Q: What surface of the target does the binder cover?

A: The target is a VOC family protein from Actinomycetes, possibly a single domain of it. The site spans several strands and the neighboring helices and loops, mixing hydrophobic side chains with polar and charged ones. Every structure and outcome here is a model's computed guess, not a measurement.

Q: The target sequence is: MQLHHLGWAVHSIEASREHFETQLGLPYEGAEEFPTLTVAFFRAGATLIELLEPKSDEDEVAQFLRERGEGIHHCAYLVDDVATALADAEAHGMSLMDTVPRPGSRGTTIGFVDPRRADRILVEYVREPVA

The 69-residue minibinder starts as: DIEELFRELSEDLRELFERLRERYEEARDNGGSDRELRFLRRFLRQFQSVYEHFSPFGDDESFFEAFED

Here is the predicted structure of the unmutated complex.
């Protein structure tokens, strides 16, 4: 299992871009819009940093920001099969946030789980589309 | 179990962390602004929390000590 990306909650992608692109030196790779969230992608070698900006106060990331401020929201792990990873995670005591795989950013298939640890970092399983 | 799963991911996290640490050291050594250095230290400390979350034993704790000022 390999780290695919880190999700980083921010109040504003525009305000944060200088920090990630210039100060961290991570090339900007664009953004993708979802109904309640905008995601921006920054390349860190084989791994991405994903900035997460909520579009509405009801988005889960908006609640995260109110409670914890800007910072690490989740870690995403590359898997061969998301449904199998979700089943294994549940068997190991994680709470499933997604019970079935769903579409993610950039053509991926994803599923979120909550390992229920004190740091409250979530886990995402991700499968890349076949090239 | 969960601990075994997280052990397998620690090498990728370590490699990413080392690249980001080099960015901090470059900024520090090239006279980076106080604002820039505070951001990089904050980012790396949160990254340390990610690493400890997924590493069963935190072998590189001495590395993180440099970011506690």
């Amino acid at each position: 299992m390999q780290l695919h990306h880190l999700g980083w909650a921010v109040h504003s992608i525009e305000a944060s871009r200088e920090h990630f692109e210039t100060q961290l030196g991570l090339p900007y790779e664009g953004a993708e819009e979802f109904p309640t969230l905008t995601v921006a992608f920054f390349r860190a070698g084989a791994t991405l940093i994903e900035l997460l900006e909520p579009k509405s106060d009801e988005d889960e990331v908006a609640q995260f920001l109110r409670e914890r401020g800007e910072g690490i929201h989740h870690c995403a792990y590359l898997v061969d099969d998301v449904a199998t990873a979700l089943a294994d995670a549940e068997a190991h005591g994680m709470s499933l946030m997604d019970t079935v795989p769903r579409p993610g950013s950039r053509g991926t298939t994803i599923g979120f789980v909550d390992p229920r640890r004190a740091d409250r970092i979530l886990v995402e399983y991700v499968r890349e589309p076949v090239a | 179990d969960i601990e075994e799963l997280f052990r397998e991911l620690s090498e990728d996290l370590r490699e990413l962390f080392e690249r980001l640490r080099e960015r901090y050291e470059e900024a520090r050594d090239n006279g980076g602004s106080d604002r820039e250095l505070r951001f990089l230290r904050r980012f790396l400390r949160q990254f340390q929390s990610v690493y400890e979350h997924f590493s069963p034993f935190g072998d590189d704790e001495s590395f993180f000590e440099a970011f506690e000022d």

What does the binder swap F43T do, in helix 2?

A: Predicted affinity stays about level. The model cannot place either version reliably, so this round says little about the position. The starting design remains the incumbent, the best so far.

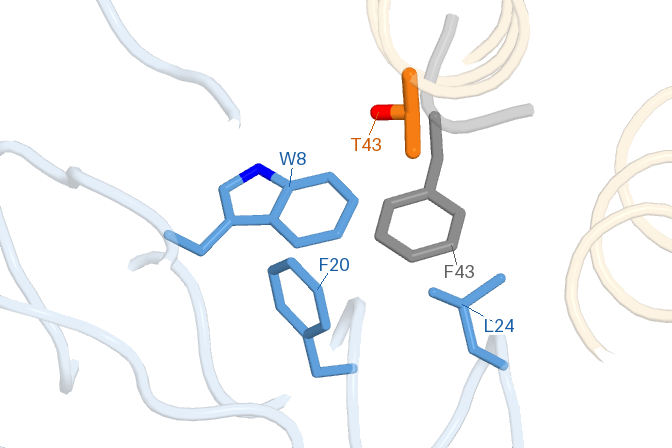
F43T beside target W8, F20 and L24, with the old side chain gray, the new one orange and target residues blue. In every panel, a dashed line is a polar contact in that particular model; a bond that most other predictions lack is treated as absent in the text.

Q: What about R23H, in helix 1?

A: It is predicted to bind worse and is dropped. The placement is still uncertain, leaving no contacts to explain why.

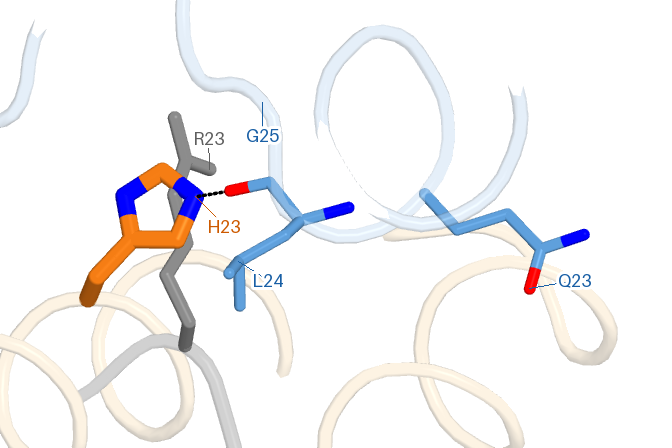
R23H with target Q23, L24 and G25.

Q: And L20F, on the same helix?

A: Predicted affinity increases, and this becomes the incumbent. The binder now has a credible position, with its F20 against target L24 and L26. The larger ring plausibly fills out this hydrophobic patch and anchors the helix.

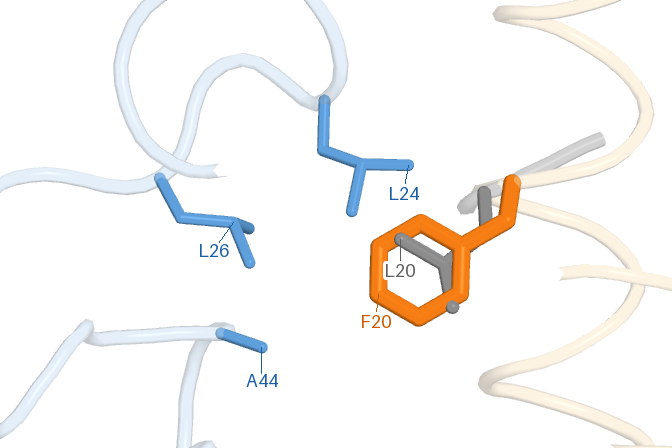
L20F with target L24, L26 and A44.

Q: How does L5M fare, near the start of helix 1?

A: It is about equal by the score, so the incumbent stays. Both side chains rest on target M1, Y77 and Y125, and methionine adds a backbone hydrogen bond to Y77. Either hydrophobic chain seems to serve.

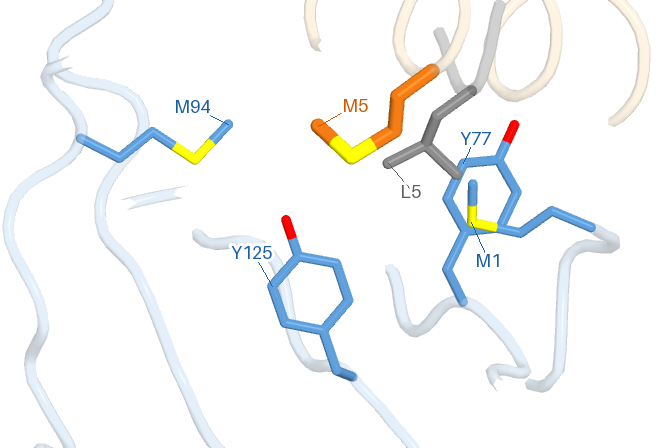
L5M with target M1, Y77, M94 and Y125.

Q: What happens with L13Q, midway along helix 1?

A: This swap is expected to hurt and is discarded. Leucine lies against target L3, which glutamine only grazes, and binder L5 loses target Y77. New contacts elsewhere, including hydrogen bonds to target E70 and R117, apparently cannot offset putting a polar amide on a greasy surface.

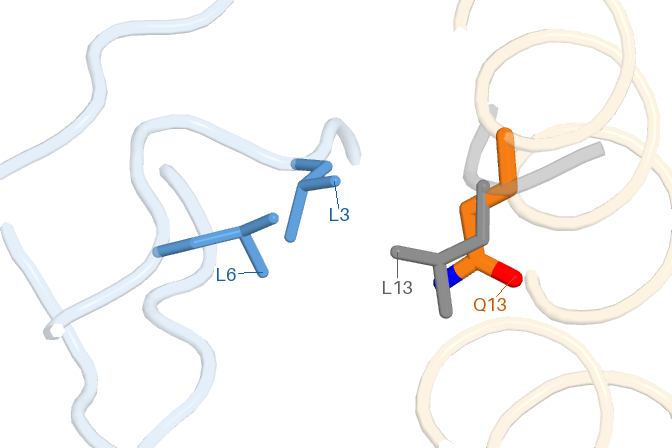
L13Q with target L3 and L6.

Q: And L9K, one turn earlier?

A: The model sees little difference, and leucine stays. Lysine gives up leucine's contacts with target L3 and Y77, while binder I2, L5 and D12 lose target M94, Y77 and L3, respectively. The contacts do not explain why this is tolerated.

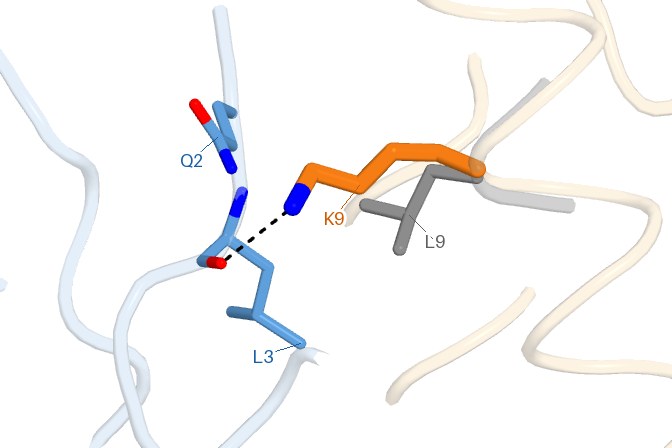
L9K with target Q2 and L3, the old binder laid onto the new pose.

Q: What if L9Y comes with L40E and Q46T in helix 2?

A: The trio is predicted to bind far worse and is rejected. The model loses its fix on the binder. In the incumbent, L9 meets target L3 and Y77, L40 meets target L24, and Q46 lies against target W8 and I72, hydrogen-bonding to the latter's backbone. A charge beside L24 could be costly, but no swap can be singled out.

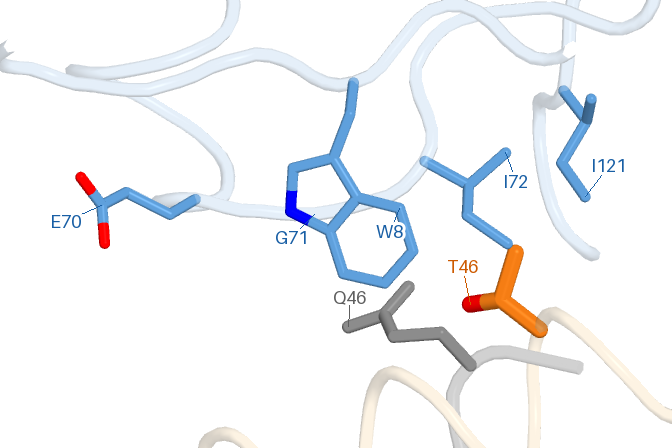
Q46T with target W8, E70, G71, I72 and I121.

Q: What about Q46H alone?

A: It is inferior by the score, so glutamine stays. Histidine keeps target W8 and touches G71, but loses I72 and its backbone hydrogen bond. Glutamine's flexible amide probably reaches that backbone more easily than a ring does.

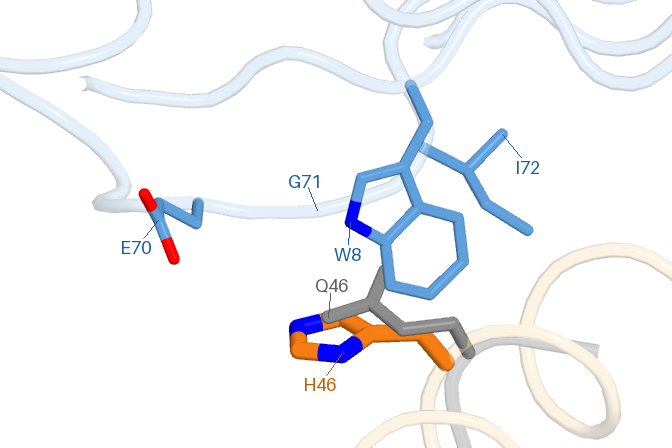
Q46H with target W8, E70, G71 and I72.

Q: How do R19G and R23Y in helix 1 fare with F54Y in helix 2?

A: Predicted affinity decreases sharply, and the incumbent stands. No dependable placement survives. Previously, R19 touched target A44, R23 touched target L24 and hydrogen-bonded to the T22 and Q23 backbone, and F54 sat on target C75, Y77 and V123. Glycine can loosen a helix and a buried hydroxyl needs a partner, but the causes cannot be separated.

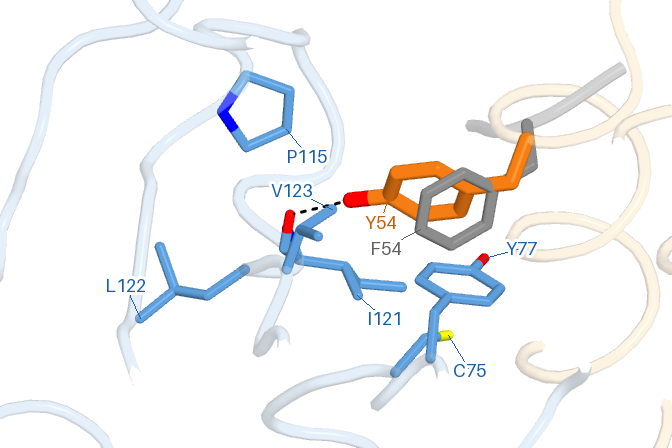
F54Y with target C75, Y77, P115, I121, L122 and V123.

Q: And L5M and E8D in helix 1, with H53F in helix 2?

A: This design is far more likely to bind, by the model, and all three swaps carry forward. M5 trades target M1 for V123, keeping Y77 and Y125. E8 hydrogen-bonded to the target's M1 backbone; the shorter D8 instead touches Q2 and hydrogen-bonds to Y77. F53 gives up histidine's hydrogen bonds to target R117 and D119, lies against P115, R116, D119 and I121, and forms a backbone hydrogen bond to R116. A nonpolar ring may suit the proline and isoleucine. L5M alone was neutral, so the gain presumably involves the other swaps or the combination.

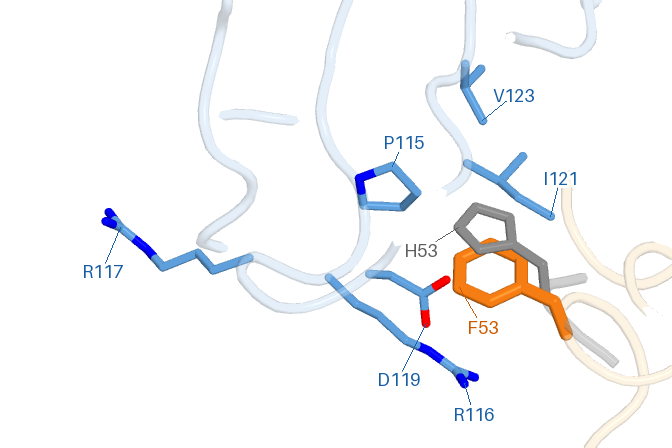
H53F with target P115, R116, R117, D119, I121 and V123.

Q: What does S49Y do, in helix 2?

A: Predicted affinity hardly moves, and serine stays. Tyrosine reaches target R120 and I121, where serine had no lasting contact. Binder F6 and L9 also gain target R116 and C75, while binder R23 loses its hydrogen bond to target T22. Extra contact need not bring a benefit.

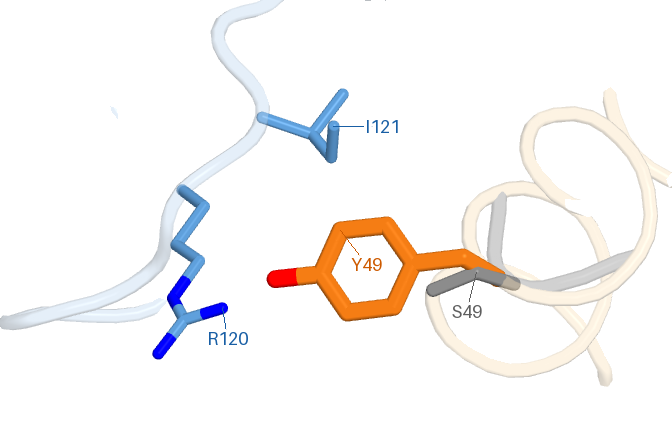
S49Y with target R120 and I121.

Q: And F47L, nearby?

A: It is expected to help and joins the incumbent. Phenylalanine rested on target L6, whereas leucine just brushes L6 and I72. Meanwhile, binder R19 gains a hydrogen bond to the target's A44 backbone, and binder Q46 reaches target G71. Less bulk may let the helices settle better.

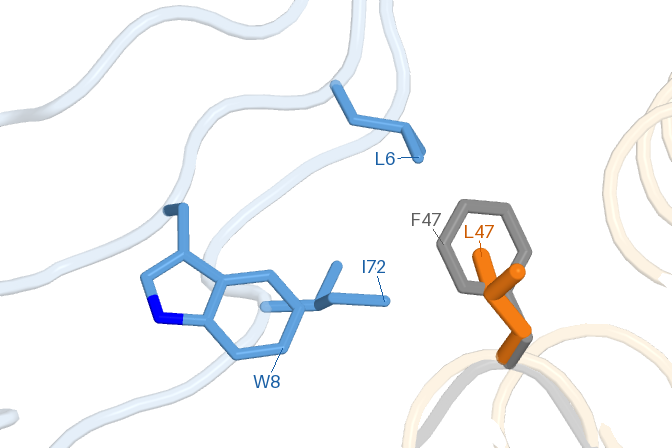
F47L with target L6, W8 and I72.

Q: What about M5F?

A: The result is far inferior by the score, so methionine stays. The ring keeps target Y77 and Y125 but exchanges V123 for M1, and binder D8 loses target Q2 and Y77, hydrogen bond included. Since leucine and methionine were comparable earlier, the rigid ring may be too bulky here.

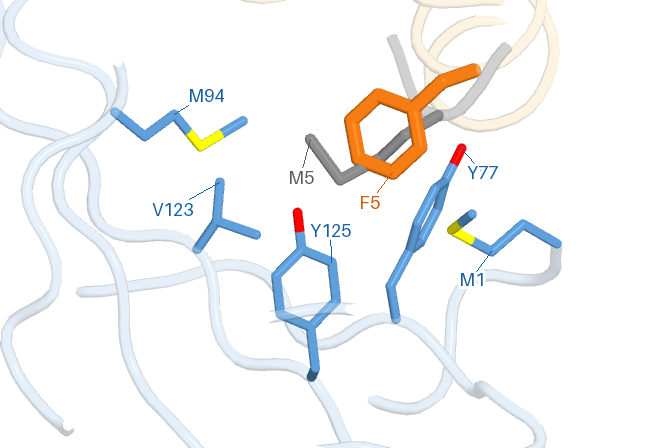
M5F with target M1, Y77, M94, V123 and Y125.

Q: Does reversing a helix 1 charge with E11R matter?

A: It is expected neither to help nor to hurt, and is not kept. Glutamate has no persistent contact and arginine merely skims target Q2, suggesting a peripheral position.

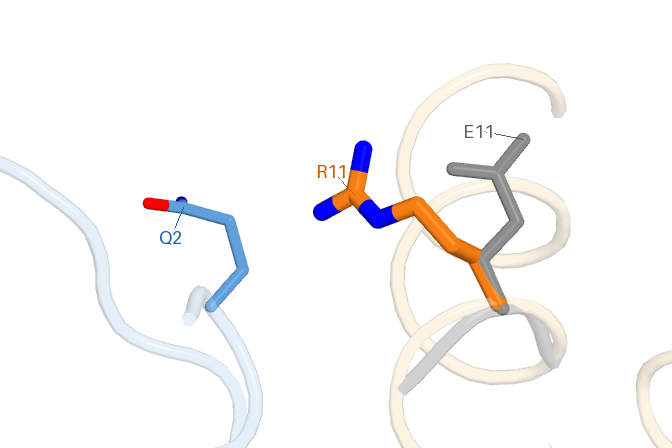
E11R with target Q2.

Q: How about E36A, in helix 2?

A: It is much less likely to bind, by the model, and is set aside. Both residues touch target Q23, which binder F39 now also reaches. Far away, binder M5 loses target Y77, V123 and Y125. The binder may have shifted, but the local contacts do not explain why.

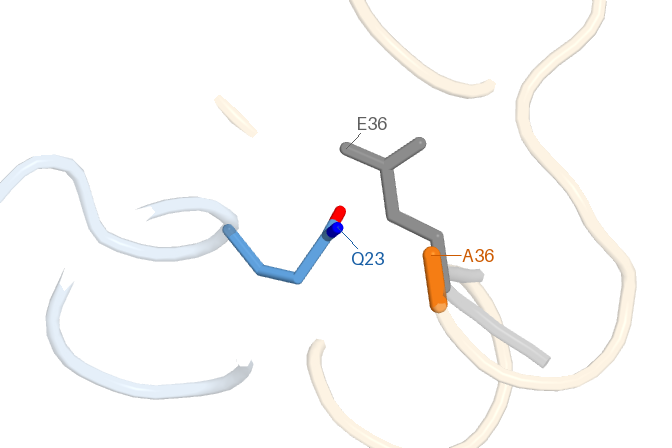
E36A with target Q23.

Q: And D12Y, in helix 1?

A: It is predicted to bind about as well, and aspartate stays. D12 touches target M1 and L3 and hydrogen-bonds to the Q2 and L3 backbone; tyrosine simply lies against Q2 and L3. Binder D8 loses target Q2, and binder R19 loses its hydrogen bond to target A44. The ring's surface may compensate.

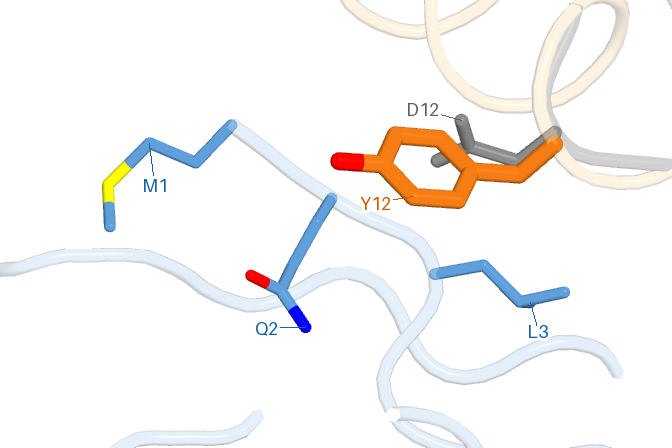
D12Y with target M1, Q2 and L3.

Q: Which design is best overall?

A: The one carrying L5M, E8D, L20F, F47L and H53F. It is predicted to bind far better than the start, with a confidently modelled interface.

Its sequence is: DIEEMFRDLSEDLRELFERFRERYEEARDNGGSDRELRFLRRFLRQLQSVYEFFSPFGDDESFFEAFED

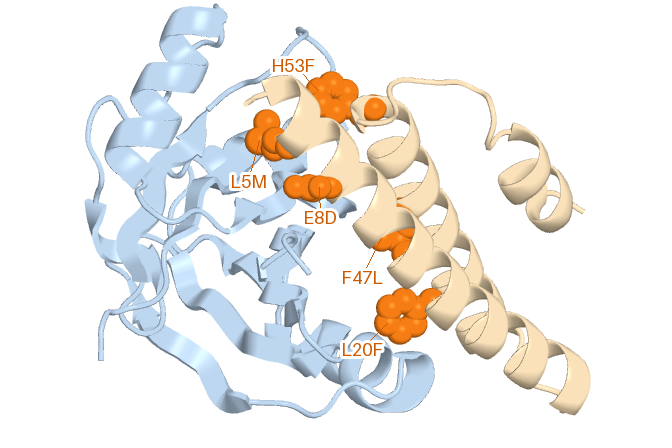
The final complex, target pale blue and binder pale orange, with side chains that differ from the start as orange spheres.

Q: What does this target want from a binder?

A: The predictions favor two helices presenting a hydrophobic face. On helix 1, that means phenylalanine at 20 for target L24 and L26, leucine at 13 for target L3, L6 and C75, and a nonaromatic hydrophobic residue at 5 for target Y77, V123 and Y125. On helix 2, binder F39 and F43 cover target F20 and L24, while binder V50, F53 and F54 gather around target I121, though none is tested alone in a confident placement.

Polar residues supply hydrogen bonds: binder Q46 to the target's I72 backbone, binder R19 and R23 to the target's backbone at A44, T22 and Q23, and binder D8 to target Y77. The predictions also favor leucine over phenylalanine at 47, and keeping glutamate at 36. Positions 11, 12 and 49 tolerate the swaps tried, as does 9 with lysine.

The model disfavors phenylalanine at 5, glutamine at 13, histidine at 46, alanine at 36 and, on weaker structural evidence, histidine at 23.